Client: The target is a DUF4242 domain-containing protein from Burkholderia.

Target sequence: MNETRAWPSGNGKPVCMLRFDHAECAALTGIPFEKGVDDLDEYFAGVLVDDRVGPMQFMYYLNAPIKGVVVSVDSWVKTAHAVEVVKTRFGLAASDLYWVTSIE

Starting antibody Fv, numbered sequentially along each chain: VH: EVQLVQSGAEVKKPGSSVKVSCKASGGTFSNYGISWVRQAPGQGLEWMGGIYFNSGITNYAQKFQGRVTITADESTSTAYMELSSLRSEDTAVYYCARRRSRHPYFIFYSWGQGTLVTVSS VL: NFMLTQPHSVSESPGKTVTISCTRSSGDPDLLVVYWYQQRPGSAPTTVIYRDKSYLSGVPDRFSGSIDSSSNSASLTISGLKTEDEADYYCQSVDLSSQYRVFGGGTKLTVL

In silico complex, binder last:
Amino acid sequence: MNETRAWPSGNGKPVCMLRFDHAECAALTGIPFEKGVDDLDEYFAGVLVDDRVGPMQFMYYLNAPIKGVVVSVDSWVKTAHAVEVVKTRFGLAASDLYWVTSIE
Amino acid sequence: EVQLVQSGAEVKKPGSSVKVSCKASGGTFSNYGISWVRQAPGQGLEWMGGIYFNSGITNYAQKFQGRVTITADESTSTAYMELSSLRSEDTAVYYCARRRSRHPYFIFYSWGQGTLVTVSS
Amino acid sequence: NFMLTQPHSVSESPGKTVTISCTRSSGDPDLLVVYWYQQRPGSAPTTVIYRDKSYLSGVPDRFSGSIDSSSNSASLTISGLKTEDEADYYCQSVDLSSQYRVFGGGTKLTVL
């Protein structure tokens, strides 16, 4: 995966949270996760470009009260479409998700 | 650290509207979400809604749906909350609070100083 | 949606420990997230607890938070109470899918 690809515009919108840590998600997606700091929050993040959805950002915050990988996409992508692509591309069931956003 | 500075106190008549501003400074603005929280005299905190600055996506508490409009001007790092059809029960201190646009849990990290809005005849 | 219930007031002597509870009326136990804010009279709220104190600068080590998912509740514990801890304390939770936020009614802490 090309790490120089653009992240979702404006850091996108979160669409769902996967019941995985960053290492499990890296294995699942085949993309590298890199450490960073967002304000005071340490995270691991990776980006995967999908032909149907475009850029998909995967973020895992080390100190979040609920640990999992948040998937974000460009704000103009329909949430239901993005979630369906995530599930079908990686072979995930609904039970592999903590939540799906209700915000469009 | 991001600092939030709000517009000054307002006195309004019932039936009118108020627009409160919240300017962010002292940090990187592009990843911020801003929420609005109010507090009536002697009462607790009540969430009204919020906005992601870059995308403009808003979410409103059901109680305020239809009366509140939250907007942002990224070029000036300023968010606005407009509340219409004011009633005496809307007398409160209105706070803006910074939330993290990418953080899934949306904690409020910093708060504005508050804006007193008094609705009286 | 859900409600958060807090005791109206608690009091304790300097040097002692106090616990403030926050109980959520309903929701998925796996998705209980609680934050705590302190508000002194005449001031804006400040954030006092989010699980790991290294996350929030200026929060004394004597402030700690806990979650009890099985009872749908959270607690703020303040040890070694000081007179400057006298304030109102609010818990807040969020419905992650809707980003809807709920505050508890607040607890007035008196340090006698």

Consultant: The structures and binding outcomes here are all predictions, with no measurements behind them.

Client: The first trial is heavy-chain H103M, in CDR-H3, where His103 rests against target Tyr61. How does methionine fare?

Consultant: It comes out behind the starting design in the prediction. The variant cannot be placed reliably on the target, so its contacts are unknown. A flexible methionine may be a poor substitute for a compact, polar ring beside a tyrosine.

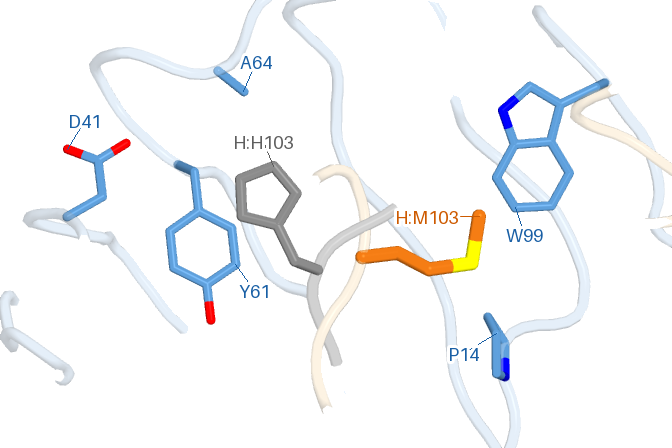
Heavy-chain H103M near target Tyr61, Ala64 and Trp99, with the old side chain gray, the new one orange and target residues blue. Throughout, dashed lines are the polar contacts of just the one model drawn; the description keeps to bonds found in a majority of the models.

Client: What about heavy-chain R100Y/H103W? Arg100, also in CDR-H3, forms salt bridges with target Asp39 and Asp41 and hydrogen-bonds to the backbone of target Asp38.

Consultant: Predicted affinity is lower, again without a dependable bound structure. Removing a positive charge from an acidic patch could be costly, as could the bulk of tryptophan, but the two effects cannot be separated.

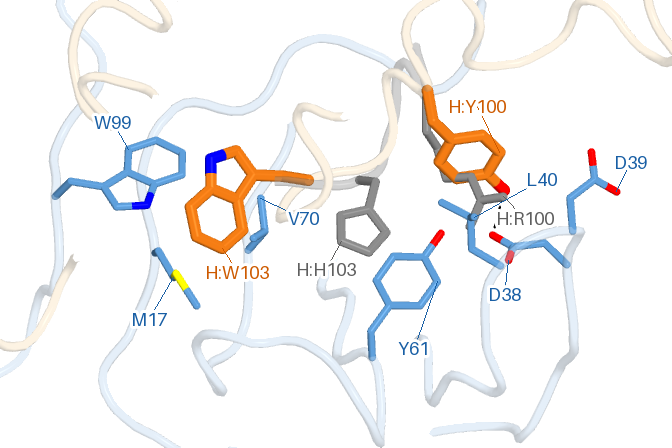
Heavy-chain R100Y/H103W with target Asp38, Asp39, Tyr61 and Val70.

Client: Heavy-chain H103K/P104Y replaces the same histidine along with Pro104, which touches target Tyr61 and Val70. What happens?

Consultant: Computed binding goes down, and the binding geometry is too uncertain to interpret. Every variant lacking heavy-chain His103 has fallen behind, which suggests that its size and shape suit this spot, though only methionine is tested alone.

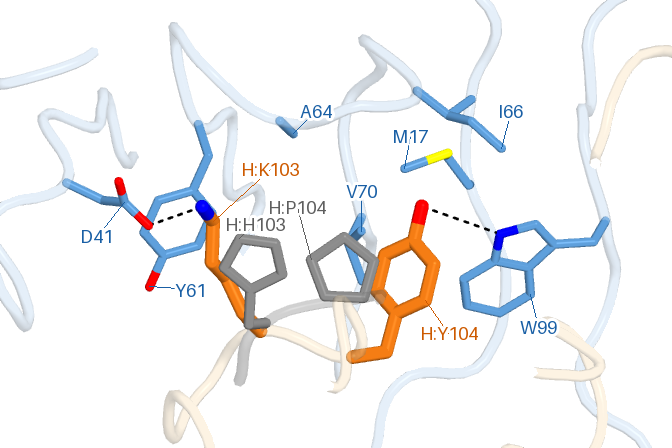
Heavy-chain H103K/P104Y with target Tyr61, Val70 and Trp99.

Client: And light-chain L31W/Y55V? Leu31 in CDR-L1 lies against target Ile66 and Tyr98, while Tyr55 in CDR-L2 contacts and hydrogen-bonds to target Asp41.

Consultant: This is expected to be a weaker binder. No trustworthy placement emerges, so any explanation is tentative: valine cannot make the tyrosine's hydrogen bond, and tryptophan may be too large for the leucine's space.

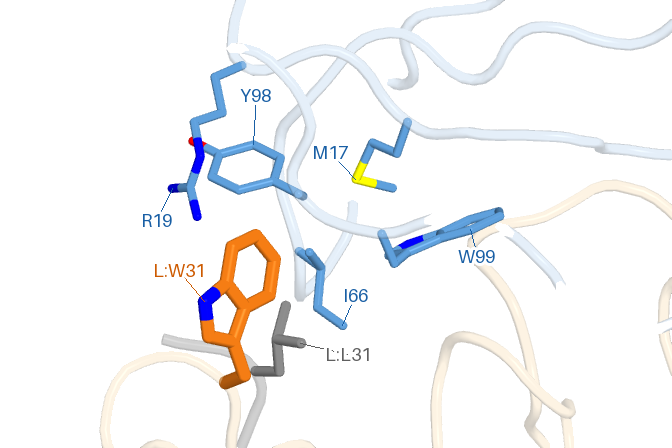
Light-chain L31W with target Ile66, Tyr98 and Trp99.

Client: Suppose that leucine takes a smaller ring, light-chain L31Y, together with heavy-chain Y32M. Heavy-chain Tyr32, in CDR-H1, only grazes target Asp39.

Consultant: The pair is predicted to be damaging, and its contacts are also unresolved. The surface by target Ile66 may prefer an aliphatic side chain to an aromatic one, but each aromatic comes with a second change that could be responsible.

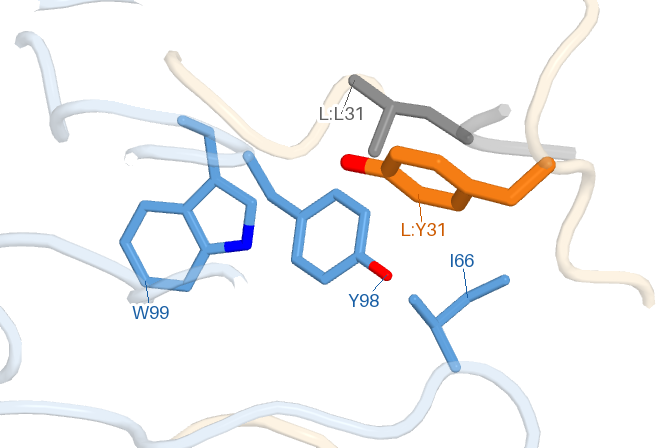
Light-chain L31Y with target Ile66, Tyr98 and Trp99.

Client: Heavy-chain I107P alters a CDR-H3 residue with no consistent target contact. Does it matter?

Consultant: Computed binding goes up, and this variant becomes the parent, the design that further changes build on and are compared with. Pro107 makes no lasting contact either, but its heavy-chain neighbors rearrange: His103 gains target Val70, and Phe106 meets target Tyr61 as Pro104 leaves it. Proline restricts the backbone, so it probably helps by shaping the loop.

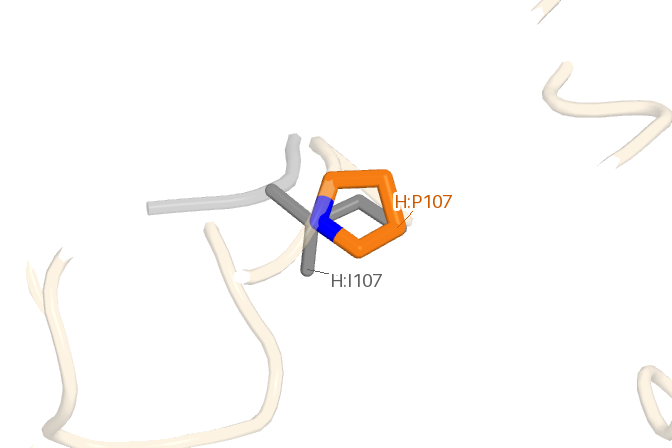
Heavy-chain I107P, with no target residue near enough to be drawn.

Client: How about heavy-chain I57E with light-chain L96Q? Ile57 in CDR-H2 sits against target Lys13 and Ser75, and Leu96 in CDR-L3 against target Trp99.

Consultant: Predicted affinity is lower than the parent's. The glutamate still touches target Lys13, but forms no salt bridge and loses Ser75, while the glutamine stays on target Trp99. Elsewhere, heavy-chain Asn59 leaves target Ile103, and heavy-chain Arg102 loses a salt bridge to target Asp38. Both changes put polar groups where hydrocarbon was packing, and either could account for the loss.

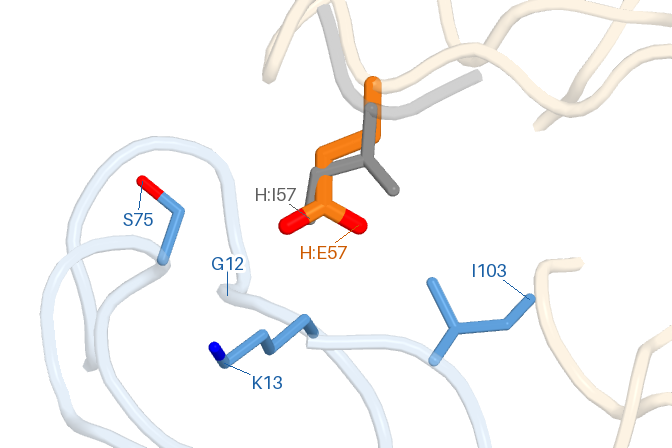
Heavy-chain I57E with target Lys13, Ser75 and Ile103.

Client: What does light-chain L32F/S97P do? Leu32 in CDR-L1 just brushes target Ile66. Ser97 in CDR-L3 uses its backbone to hydrogen-bond with target Thr101 and Ser102.

Consultant: It comes out ahead in the prediction, and both changes join the parent. Pro97 keeps those backbone bonds, adds one to target Ser102 and lays its ring against target Trp99. Light-chain Asp30 also reaches target Tyr98, and light-chain Leu31 reaches target Trp99. Phe32 has no persistent contact, so proline looks the likelier contributor, although this trial does not isolate it.

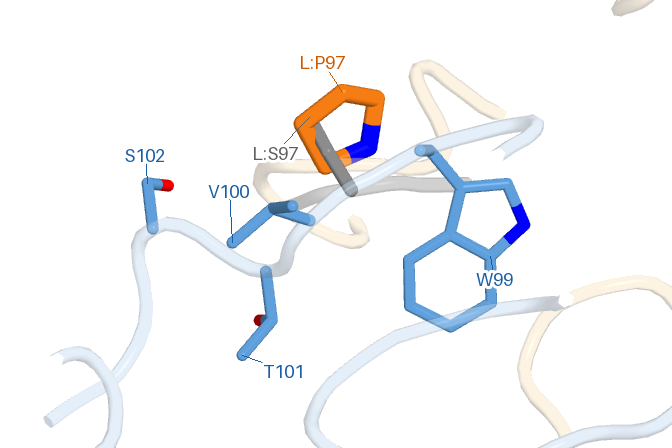
Light-chain S97P with target Trp99, Thr101 and Ser102.

Client: In this parent, heavy-chain Asn31 in CDR-H1 hardly reaches target Asn11. What comes of N31R?

Consultant: The change is predicted to be tolerated, with binding about level, and it is not kept. Arginine rests on target Asn11, and heavy-chain Tyr32 gains packing and a hydrogen bond with target Asp38. The extra contacts bring no clear benefit, perhaps because ordering a long, solvated side chain has its own cost.

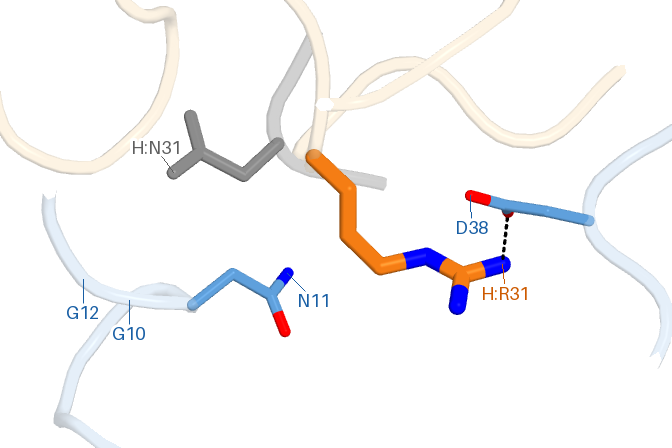
Heavy-chain N31R with target Gly10, Asn11 and Asp38.

Client: And light-chain L96D alone, replacing the leucine that lies on target Trp99?

Consultant: That is expected to be a weaker binder. Aspartate still touches the tryptophan, but nearby contacts shuffle. Heavy-chain Tyr105 gains a hydrogen bond to target Trp99, for example, while heavy-chain His103 loses target Met59 and light-chain Asp30 loses target Tyr98. A carboxylate is costly to strip of water, so this position probably prefers a nonpolar side chain, which also fits the glutamine variant.

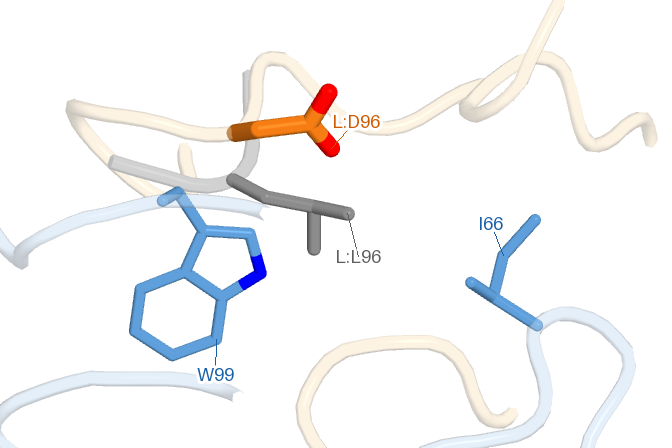
Light-chain L96D with target Ile66 and Trp99.

Client: Take light-chain R51L/P97Y. Arg51 in CDR-L2 leans on target Pro65, and Pro97 has its backbone bonds and its contact with target Trp99. What is the result?

Consultant: Predicted affinity is far lower. Yet leucine still touches target Pro65, and tyrosine keeps both the tryptophan contact and the backbone bonds, so the contacts do not explain the drop. Losing proline's rigidity or arginine's charge might.

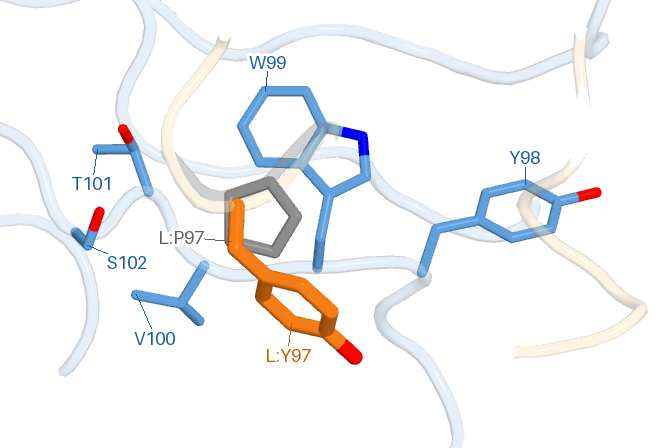
Light-chain P97Y with target Trp99, Thr101 and Ser102.

Client: Light-chain Y55R/P97S swaps that proline back to serine and replaces Tyr55, which has no regular target contact in this parent. How does it compare?

Consultant: It comes out far behind in the prediction. Arg55 finds no stable partner. Ser97 keeps backbone bonds to target Thr101 and Ser102 but loses target Trp99, as does light-chain Leu31, and heavy-chain His103 leaves target Met59. That points toward the proline, though the added charge may contribute.

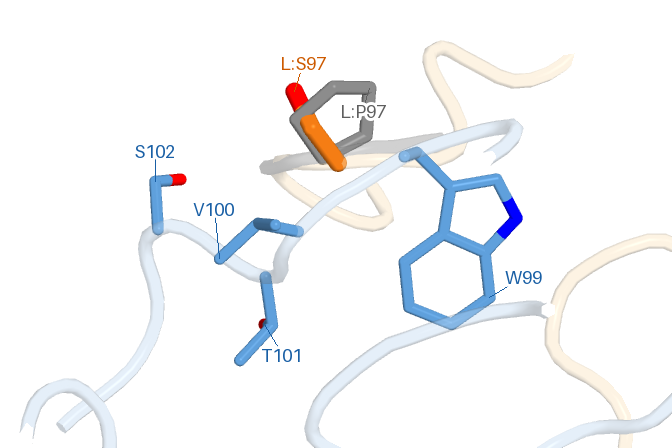
Light-chain P97S with target Trp99, Thr101 and Ser102.

Client: What about heavy-chain R100Y/R102S in CDR-H3? Arg100 now lies along target Asp39 and Leu40 and forms a salt bridge with Asp41. Arg102 touches target Asn11 and hydrogen-bonds to its backbone.

Consultant: Computed binding goes down. Tyr100 hydrogen-bonds to target Asp38 and Tyr61 and joins heavy-chain Phe106 and Tyr109 against target Leu40. However, the salt bridge is gone, Ser102 only skims target Pro14 and Val70, and heavy-chain Ser101 loses its hold on target Tyr61. Both R100Y variants trail their parents, so the acidic patch may favor a positive charge, but neither isolates that change.

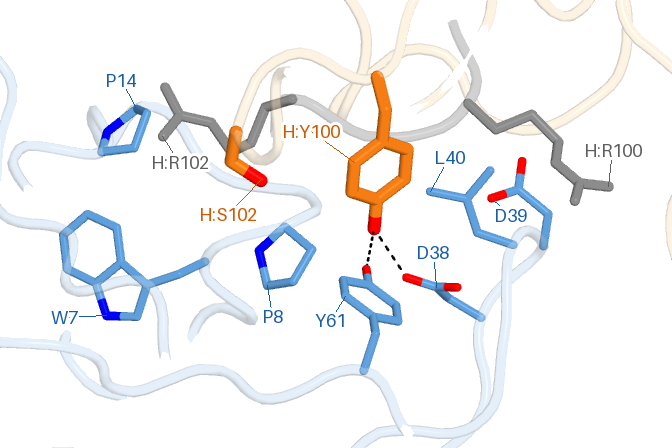
Heavy-chain R100Y/R102S, with the old binder laid onto the new pose, near target Pro14, Asp38, Leu40 and Tyr61.

Client: Light-chain P97N changes only the proline beside target Trp99. How does asparagine do?

Consultant: It is predicted to be very damaging. The backbone hydrogen bonds all survive, but light-chain Asn97 and Leu31 are both off target Trp99. Light-chain Asp30 also loses target Tyr98, and heavy-chain His103 loses target Met59. Here the loss traces to this position alone. Since the tyrosine variant keeps the tryptophan contact and still fares poorly, proline probably supplies a backbone shape as well as a compact nonpolar surface.

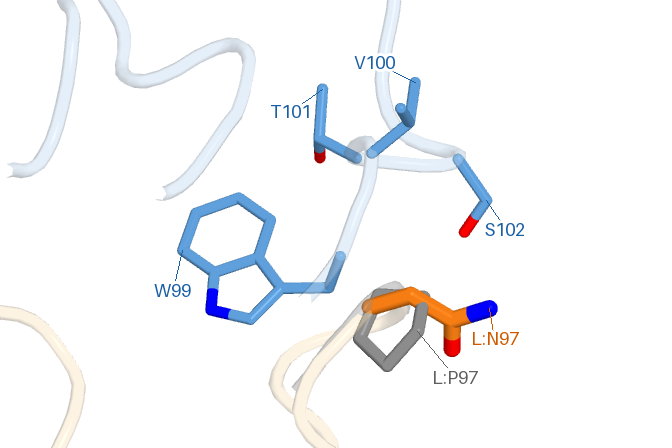
Light-chain P97N with target Trp99, Thr101 and Ser102.

Client: And heavy-chain F29S/R102L? Phe29 in CDR-H1 has no sustained target contact, and Arg102 is the residue on target Asn11.

Consultant: Predicted affinity is higher, and both changes are kept. Leu102 gives up the hydrogen bond and settles on target Gly12, while Ser29 makes no consistent contact. Glycine leaves its backbone accessible, and leucine may cover it without the cost of burying a charge. An indirect effect of Ser29 is also possible, so neither change gets sole credit.

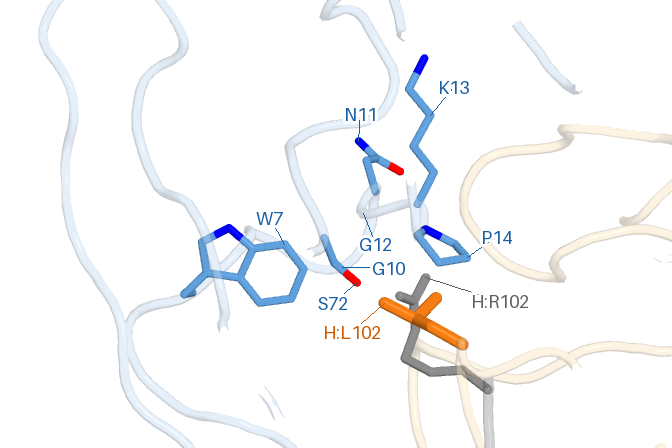
Heavy-chain R102L with target Asn11, Gly12 and Pro14.

Client: Which design is best overall?

Consultant: The one carrying heavy-chain F29S/R102L/I107P and light-chain L32F/S97P. It is expected to be a far stronger binder than the start, and its interface is modelled with confidence.

Its sequence: VH: EVQLVQSGAEVKKPGSSVKVSCKASGGTSSNYGISWVRQAPGQGLEWMGGIYFNSGITNYAQKFQGRVTITADESTSTAYMELSSLRSEDTAVYYCARRRSLHPYFPFYSWGQGTLVTVSS VL: NFMLTQPHSVSESPGKTVTISCTRSSGDPDLFVVYWYQQRPGSAPTTVIYRDKSYLSGVPDRFSGSIDSSSNSASLTISGLKTEDEADYYCQSVDLPSQYRVFGGGTKLTVL

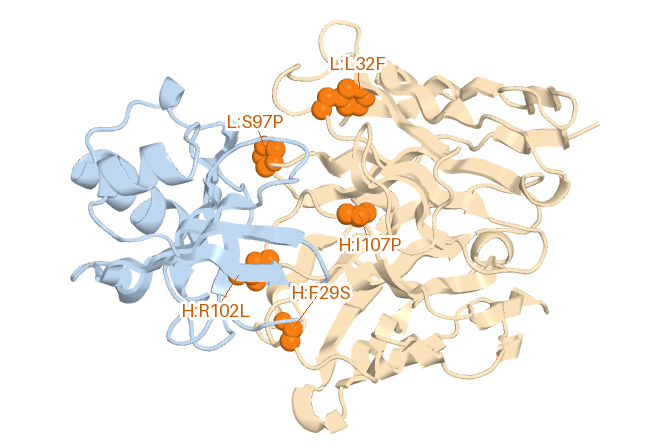
The whole final complex, with the target pale blue, the binder pale orange and the side chains that differ from the start as orange spheres.

Client: So what does this target want from a binder?

Consultant: The predictions favor compact nonpolar side chains around target Tyr98 and Trp99, supplied by light-chain Leu31, Leu96 and Pro97. The evidence is strongest for Pro97, whose backbone also bonds to target Thr101 and Ser102.

In the heavy chain, they favor His103 against target Met59, Tyr61 and Val70, with Pro107 probably shaping the loop. The rings of heavy-chain Tyr105, on target Ala64 and Pro65, and Phe106, on target Tyr61, extend that surface, though neither is varied. Paired changes give more tentative support to heavy-chain Arg100 by target Asp39, heavy-chain Leu102 on target Gly12 and heavy-chain Ile57 on target Lys13.

They argue against replacing light-chain Pro97 or heavy-chain His103, and against a negative charge at light-chain 96. Less firmly, they disfavor large aromatics at light-chain 31 and tyrosine at heavy-chain 100. Close nonpolar fit and well-shaped loops appear to matter more here than extra hydrogen bonds.